Nanobody mutations against a Cellulophaga OsmC family protein

A leucine on a helix of the target, an OsmC family protein from Cellulophaga, stood at the center of this site. The starting nanobody closed around it and a nearby phenylalanine, while lysines and an arginine lined the rim. All structures and binding effects described here came from computation rather than experiment.

Target sequence: MNYSSAATAISRQGATIKIKQSTVAFGITAATATTLPNPAELFLGSLSACMLKNVERFSLLMDFTYTTAAITIEATRLEKPPRIDEIQYLLKIHSKDEHLNLSLLKKNIEKYGTIYNTVKEVCSITGVIEIVTE

Starting nanobody: QVQLAETGGGLVQPGGARTLSCAASESIEDIIFLGWYRQAPGKPRELVAEIDDDEVKEYGDSLKGRFTISRDNAANTVNLQMNNLAPEDTALYYCNARGIRRDEVAKYWGQGTQVTVSS

Here is the predicted structure of the unmutated complex.
């Protein structure tokens, strides 16, 4: 199975990523630094998407229900050379399902995430999964 | 396209034992959950036992201790040892496999093997 992505940029203006029928605007100038995502934020966003997709996949594989899942991810920028490390996540899952085995879910999300496995080869990743019963 | 074939069903006396085997047409090393379900006439299908890729096991209510599941990735099989069988264990027993293929959830079912415990 192969993945593909396309992106274009216009000098001193804007840039977009096109994947299938979706587009993502991102920032390449100082003028957009506070309003558009930068490459590091897109990188963390792809890890977030990986983990949330795995919540959905494992809800089917482990036969549990949930209403929403929300994740925040933070990381540290290192220098010389510039890189990302020390990734920390907080994943909140809204569920009243007594069958949800949180420790098993965490193990599976961290084992079967393609982006997760790729990133952990070069970054430390730690985090917490919480059940919210509201 | 994993195909699952169950064997080991048949007629057994109360208190007896049986081993069911499920052979997979492809390697099961990338299958996350392998298990056995059963369905008696007029009842919903229910979990009997399942085993994950780390060999963590889960059993249906009141079956732990009587039933034991194991997987053999080299032989591409999952086995169910059933002891102290009773008439209420009479059912069609299905092999089930669940995992991720091409980034998406995949589930596979066998055609089932009948276990009949005489009263």

Numbering runs sequentially along each chain, without an antibody scheme. Each variant was built on and compared with the baseline, the best design up to that point. Mutated residues always belong to the nanobody.

The first variant changed Glu104 to Asn and Lys107 to Arg, both in CDR3. The glutamate had formed a salt bridge with target Lys53, and the lysine had hydrogen-bonded to the backbone of target Leu60. Predicted binding was reduced. Asn104 found no lasting partner, while Arg107 kept the backbone bond and paired with target Asp63. Nanobody Asp53 also gained a bridge to target Lys107. The lost bridge to target Lys53 may have outweighed these gains.

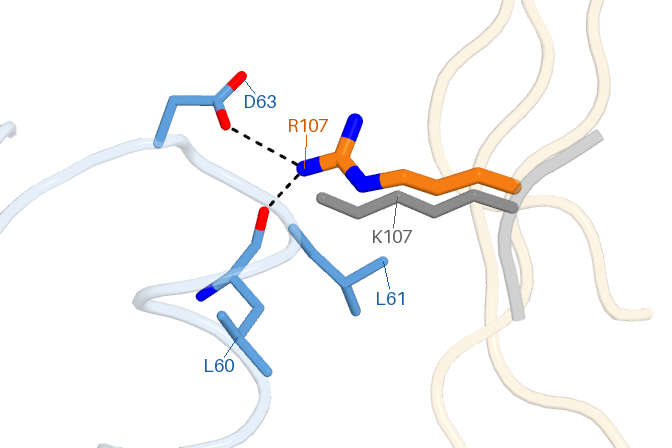
Nanobody Lys107 to Arg beside target Leu60, Leu61 and Asp63, with the old side chain gray, the new one orange and target residues blue. Only one of the repeated predictions is pictured each time, with dashes for its possible hydrogen bonds; the description keeps to bonds found in a majority of the models.

The next variant combined Ile32 to Val and Phe33 to Pro in CDR1 with Ile100 to Thr in CDR3. All three had rested against target Phe58, with Ile32 also reaching the target's Tyr112, Phe33 its Leu61 and Met62, and Ile100 its Arg57 and Leu61. It scored far below the baseline, and no reliable complex was predicted. Shrinking these side chains together probably left the hydrophobic patch poorly covered.

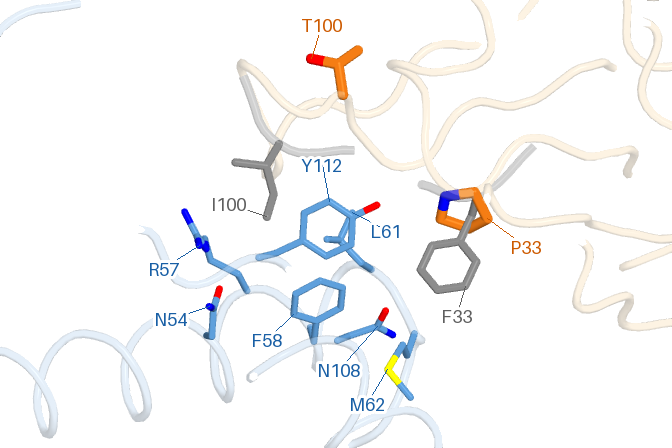
Phe33 to Pro and Ile100 to Thr, overlaid on the baseline pose near target Arg57, Phe58, Leu61, Met62 and Tyr112.

Asp52 to Tyr in CDR2 was tried with Gly99 to Asp and Arg102 to Ala in CDR3. Asp52 had paired with target Lys107, whereas Gly99 only grazed target Leu61 and Arg102 target Met1. The variant came out far behind in the prediction, without a dependable pose. Losing a salt bridge and placing a charge beside a leucine were both plausible causes.

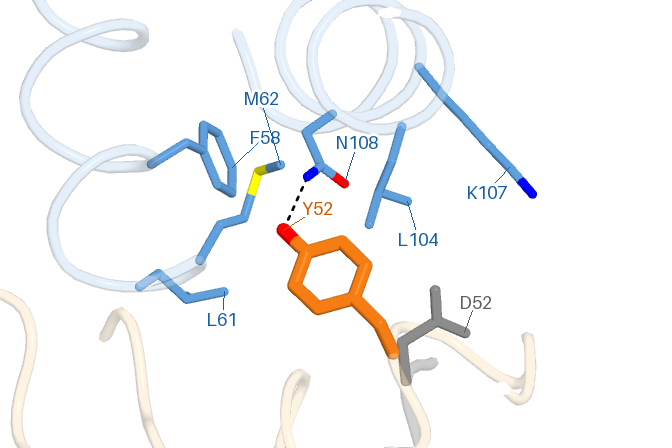
Asp52 to Tyr near target Met62, Leu104, Lys107 and Asn108.

Phe33 to Ala and Asp103 to Ala trimmed the CDR1 ring and a well-connected CDR3 residue. Asp103 had lain against target Met1 and Tyr3, hydrogen-bonded to that tyrosine, and made backbone hydrogen bonds with target Lys53 and Arg57. Predicted binding was greatly reduced and the placement became uncertain. Alanine could supply neither the ring's packing nor a polar side chain, so either loss may have mattered.

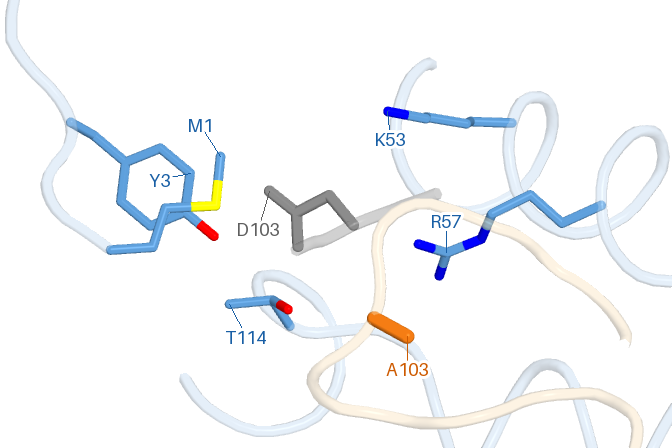
Asp103 to Ala, overlaid on the baseline pose near target Met1, Tyr3, Lys53 and Arg57.

Another variant carried Asp53 to Gln, Asp103 to Met and Val105 to Asp. Asp53, in CDR2, had bridged to target Lys111 and both touched and hydrogen-bonded to target Tyr112. Asp103 held its place by target Tyr3, and Val105 lay against target Arg57, Leu60 and Leu61. These mutations were expected to hurt badly, and no trustworthy pose emerged. They removed acids from a basic rim and put one against leucines, a likely mismatch on both surfaces.

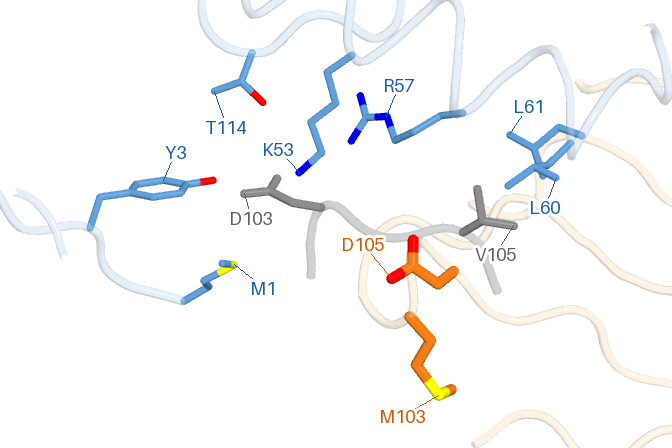
Asp103 to Met and Val105 to Asp, overlaid on the baseline pose near target Tyr3, Arg57, Leu60 and Leu61.

Asp53 to Glu, Gly99 to Asn and Val105 to Leu enlarged the residues facing, respectively, target Lys111 and Tyr112, target Leu61, and target Arg57 with both leucines. The variant scored far below the baseline and could not be placed with confidence. Charge was conserved, so crowding or an altered CDR3 shape was a possible explanation.

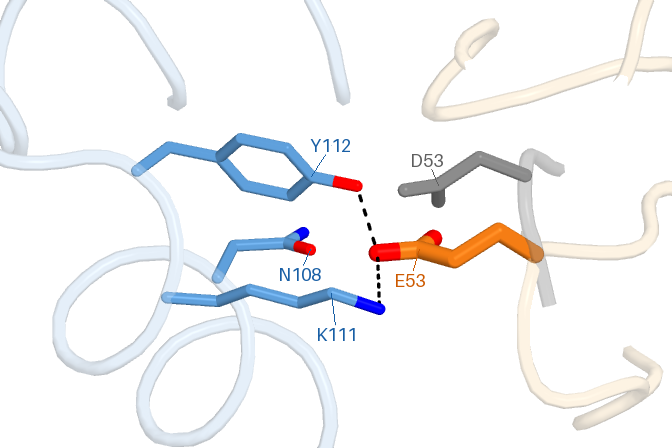
Asp53 to Glu near target Asn108, Lys111 and Tyr112.

Ile32 to Met, Asp54 to Lys and Arg102 to Phe followed. Ile32 had contacted target Phe58 and Tyr112, Asp54 had paired with target Lys107 and Lys111, and Arg102 had brushed target Met1. Predicted binding was sharply reduced, with no convincing complex. A lysine facing other lysines suggested repulsion, though that mutation was never tested alone.

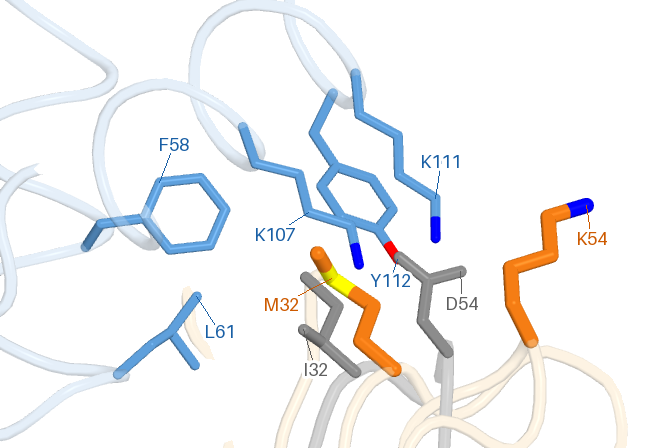
Ile32 to Met and Asp54 to Lys near target Phe58, Lys107, Lys111 and Tyr112.

Phe33 to Gly and Asp103 to Arg revisited the ring on the hydrophobic patch and the acid by target Tyr3. The pair came out far behind in the prediction, which gave no reliable pose. Glycine presumably left a gap, and arginine brought positive charge toward target Lys53 and Arg57.

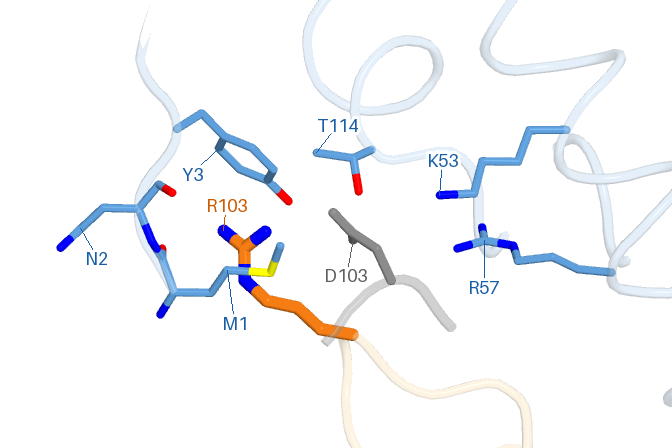
Asp103 to Arg, overlaid on the baseline pose near target Met1, Tyr3, Lys53 and Arg57.

In CDR2, Asp53 to Gly was paired with Glu58 to Arg. The aspartate had engaged target Lys111 and Tyr112, while the glutamate had no stable contact. Predicted binding was improved, and both mutations entered the baseline. Gly53 merely grazed target Lys111 and Arg58 had no steady partner, so the contacts did not explain the gain.

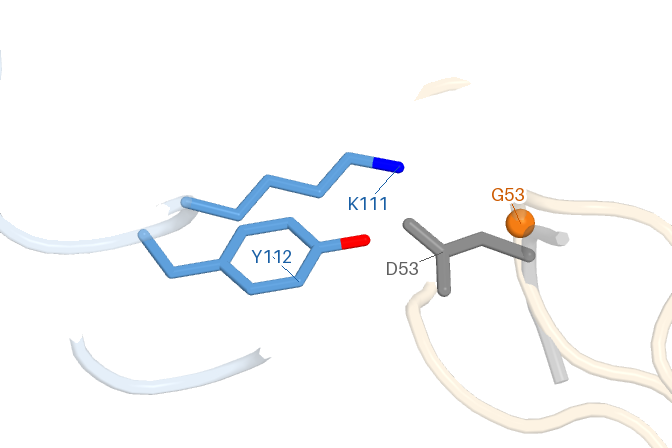
Asp53 to Gly beside target Lys111 and Tyr112.

The following variant changed Phe33 to Val, Asp103 to Thr and Glu104 to Arg. Phe33 now rested on target Leu61 and Met62, Asp103 still bonded to target Tyr3, and Glu104 paired with target Lys53. It scored far below the new baseline, with its pose in doubt. Reduced packing and a charge reversal opposite the lysine could each have contributed.

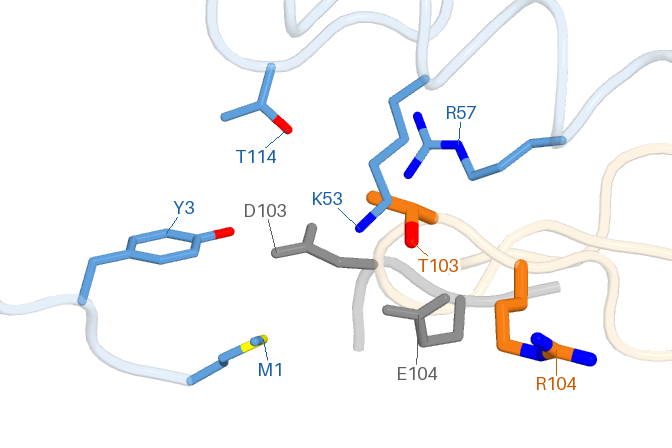
Asp103 to Thr and Glu104 to Arg, overlaid on the baseline pose near target Met1, Tyr3, Lys53 and Arg57.

Gly53 to Leu, Arg102 to Thr and Asp103 to Glu altered light contacts with target Lys111 and Met1, along with the hydrogen-bond network around target Tyr3. This combination was expected to hurt. Yet Leu53 settled against target Tyr112, Thr102 still brushed target Met1, and Glu103 kept the aspartate's interactions while adding a salt bridge to target Arg57. The contacts offered no clear reason for the decline.

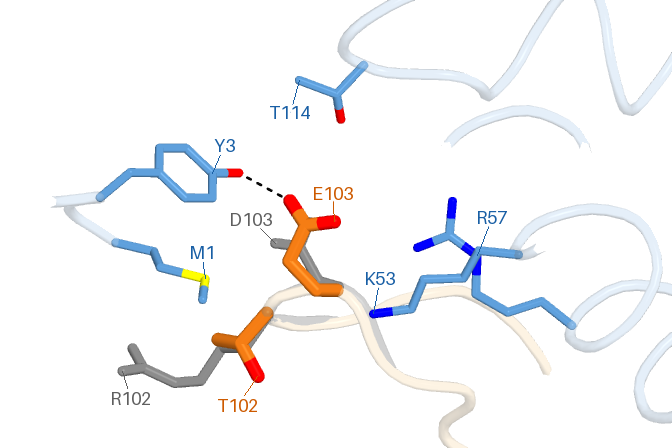
Asp103 to Glu and Arg102 to Thr near target Met1, Tyr3, Lys53 and Arg57.

Asp103 to Thr was then combined with Lys107 to Tyr, at the positions bonded to target Tyr3 and the target Leu60 backbone. Predicted binding was reduced. Tyr107 preserved the backbone bond and Phe33 regained target Phe58. Thr103 kept target Met1 and Arg57 but lost target Tyr3 and Lys53, the likeliest cost. Because a pose survived, this threonine alone probably had not caused the earlier collapse.

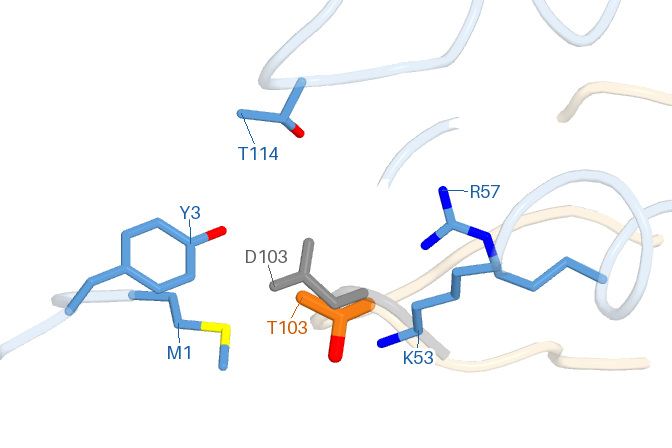
Asp103 to Thr near target Met1, Tyr3, Lys53 and Arg57.

Gly53 to Asp restored the original residue beside target Lys111, together with Gly99 to Leu and Val105 to Ala. Gly99 had skimmed target Leu61, and Val105 had lain on target Arg57, Leu60 and Leu61. The variant came out ahead in the prediction and became the baseline. Asp53 recovered its bridge to target Lys111 and hydrogen bond to target Tyr112. Leu99 remained marginal, and Ala105 kept both leucines. Elsewhere, Phe33 met target Phe58, nanobody Arg98 leaned on target Leu61 and paired with target Asp63, and Ile100 left target Leu61. The smaller alanine may have let CDR3 settle differently, but no mutation could be credited separately.

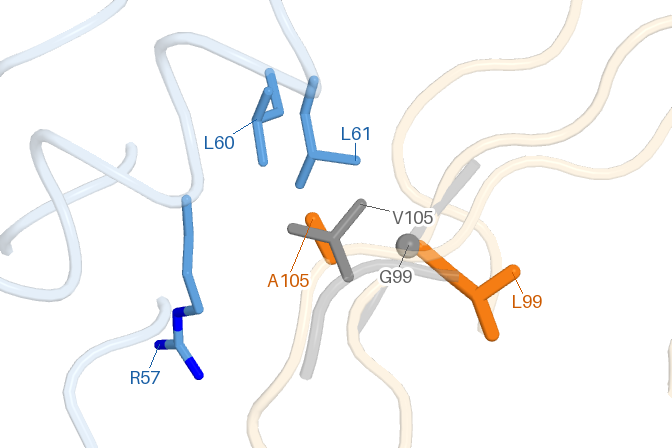
Val105 to Ala and Gly99 to Leu near target Arg57, Leu60 and Leu61.

Val56 to Pro and Lys57 to Thr changed CDR2 residues with no lasting contact, and Arg102 to Asn changed the one grazing target Met1. This variant scored above the baseline and replaced it. Thr57 packed against target Leu104 and nanobody Arg58 paired with target Asp63, while Pro56 stayed clear and Asn102 remained peripheral. Asp54 lost its bridges to target Lys107 and Lys111, and Asp53 its hydrogen bond to target Tyr112. CDR2 apparently shifted, and shedding positive charge near a basic surface may also have helped.

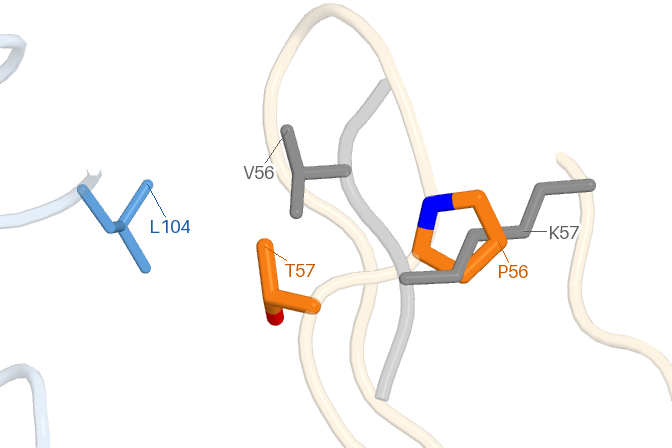
Lys57 to Thr and Val56 to Pro near target Leu104, with the previous nanobody overlaid on the new pose.

Thr57 to Asn and Ile100 to Thr altered the residues lying on target Leu104 and on target Arg57, Phe58 and Tyr112. Predicted binding was greatly reduced, and no dependable pose remained. Both mutations weakened nonpolar packing. The other variant with Thr100 had also lost its pose, which pointed toward the isoleucine without isolating it.

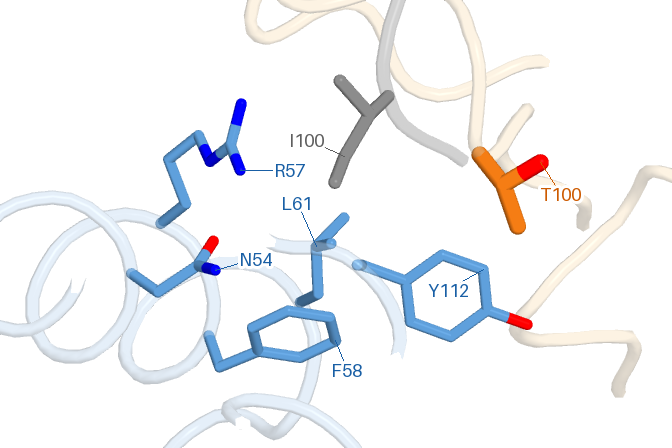
Ile100 to Thr, overlaid on the baseline pose near target Arg57, Phe58, Leu61 and Tyr112.

The best design carried Val56 to Pro, Lys57 to Thr, Glu58 to Arg, Gly99 to Leu, Arg102 to Asn and Val105 to Ala. It came out far ahead of the starting nanobody in the prediction, with a confidently modelled interface.

Final nanobody: QVQLAETGGGLVQPGGARTLSCAASESIEDIIFLGWYRQAPGKPRELVAEIDDDEPTRYGDSLKGRFTISRDNAANTVNLQMNNLAPEDTALYYCNARLIRNDEAAKYWGQGTQVTVSS

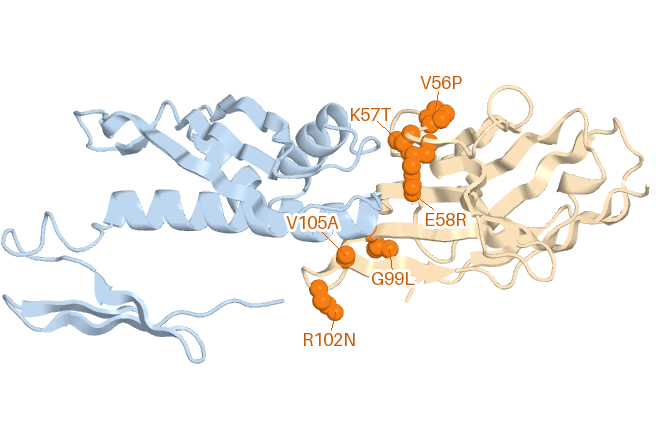
The final complex, with the target pale blue, the nanobody pale orange and side chains that differ from the start as orange spheres.

The predictions favored hydrophobic cover for target Phe58, Leu61, Met62 and Tyr112, supplied by nanobody Ile32, Phe33 and Ile100. Small side chains suited the edges, with nanobody Ala105 on target Leu60 and Leu61, and Thr57 on target Leu104. The basic rim was best met by acids: nanobody Asp52 and Asp53 at target Lys107 and Lys111, and Glu104 at target Lys53. Nanobody Asp103 held target Tyr3, and every variant replacing it fell behind. Target Asp63 took the opposite charge, from nanobody Arg58, Arg98 and Lys107, the last two also bonding to the target backbone at Leu61 and Leu60. Although mutations were only tested in groups, the predictions argued against shrinking the central hydrophobic residues, placing acids against the leucines, or pointing positive charges at the target's lysines.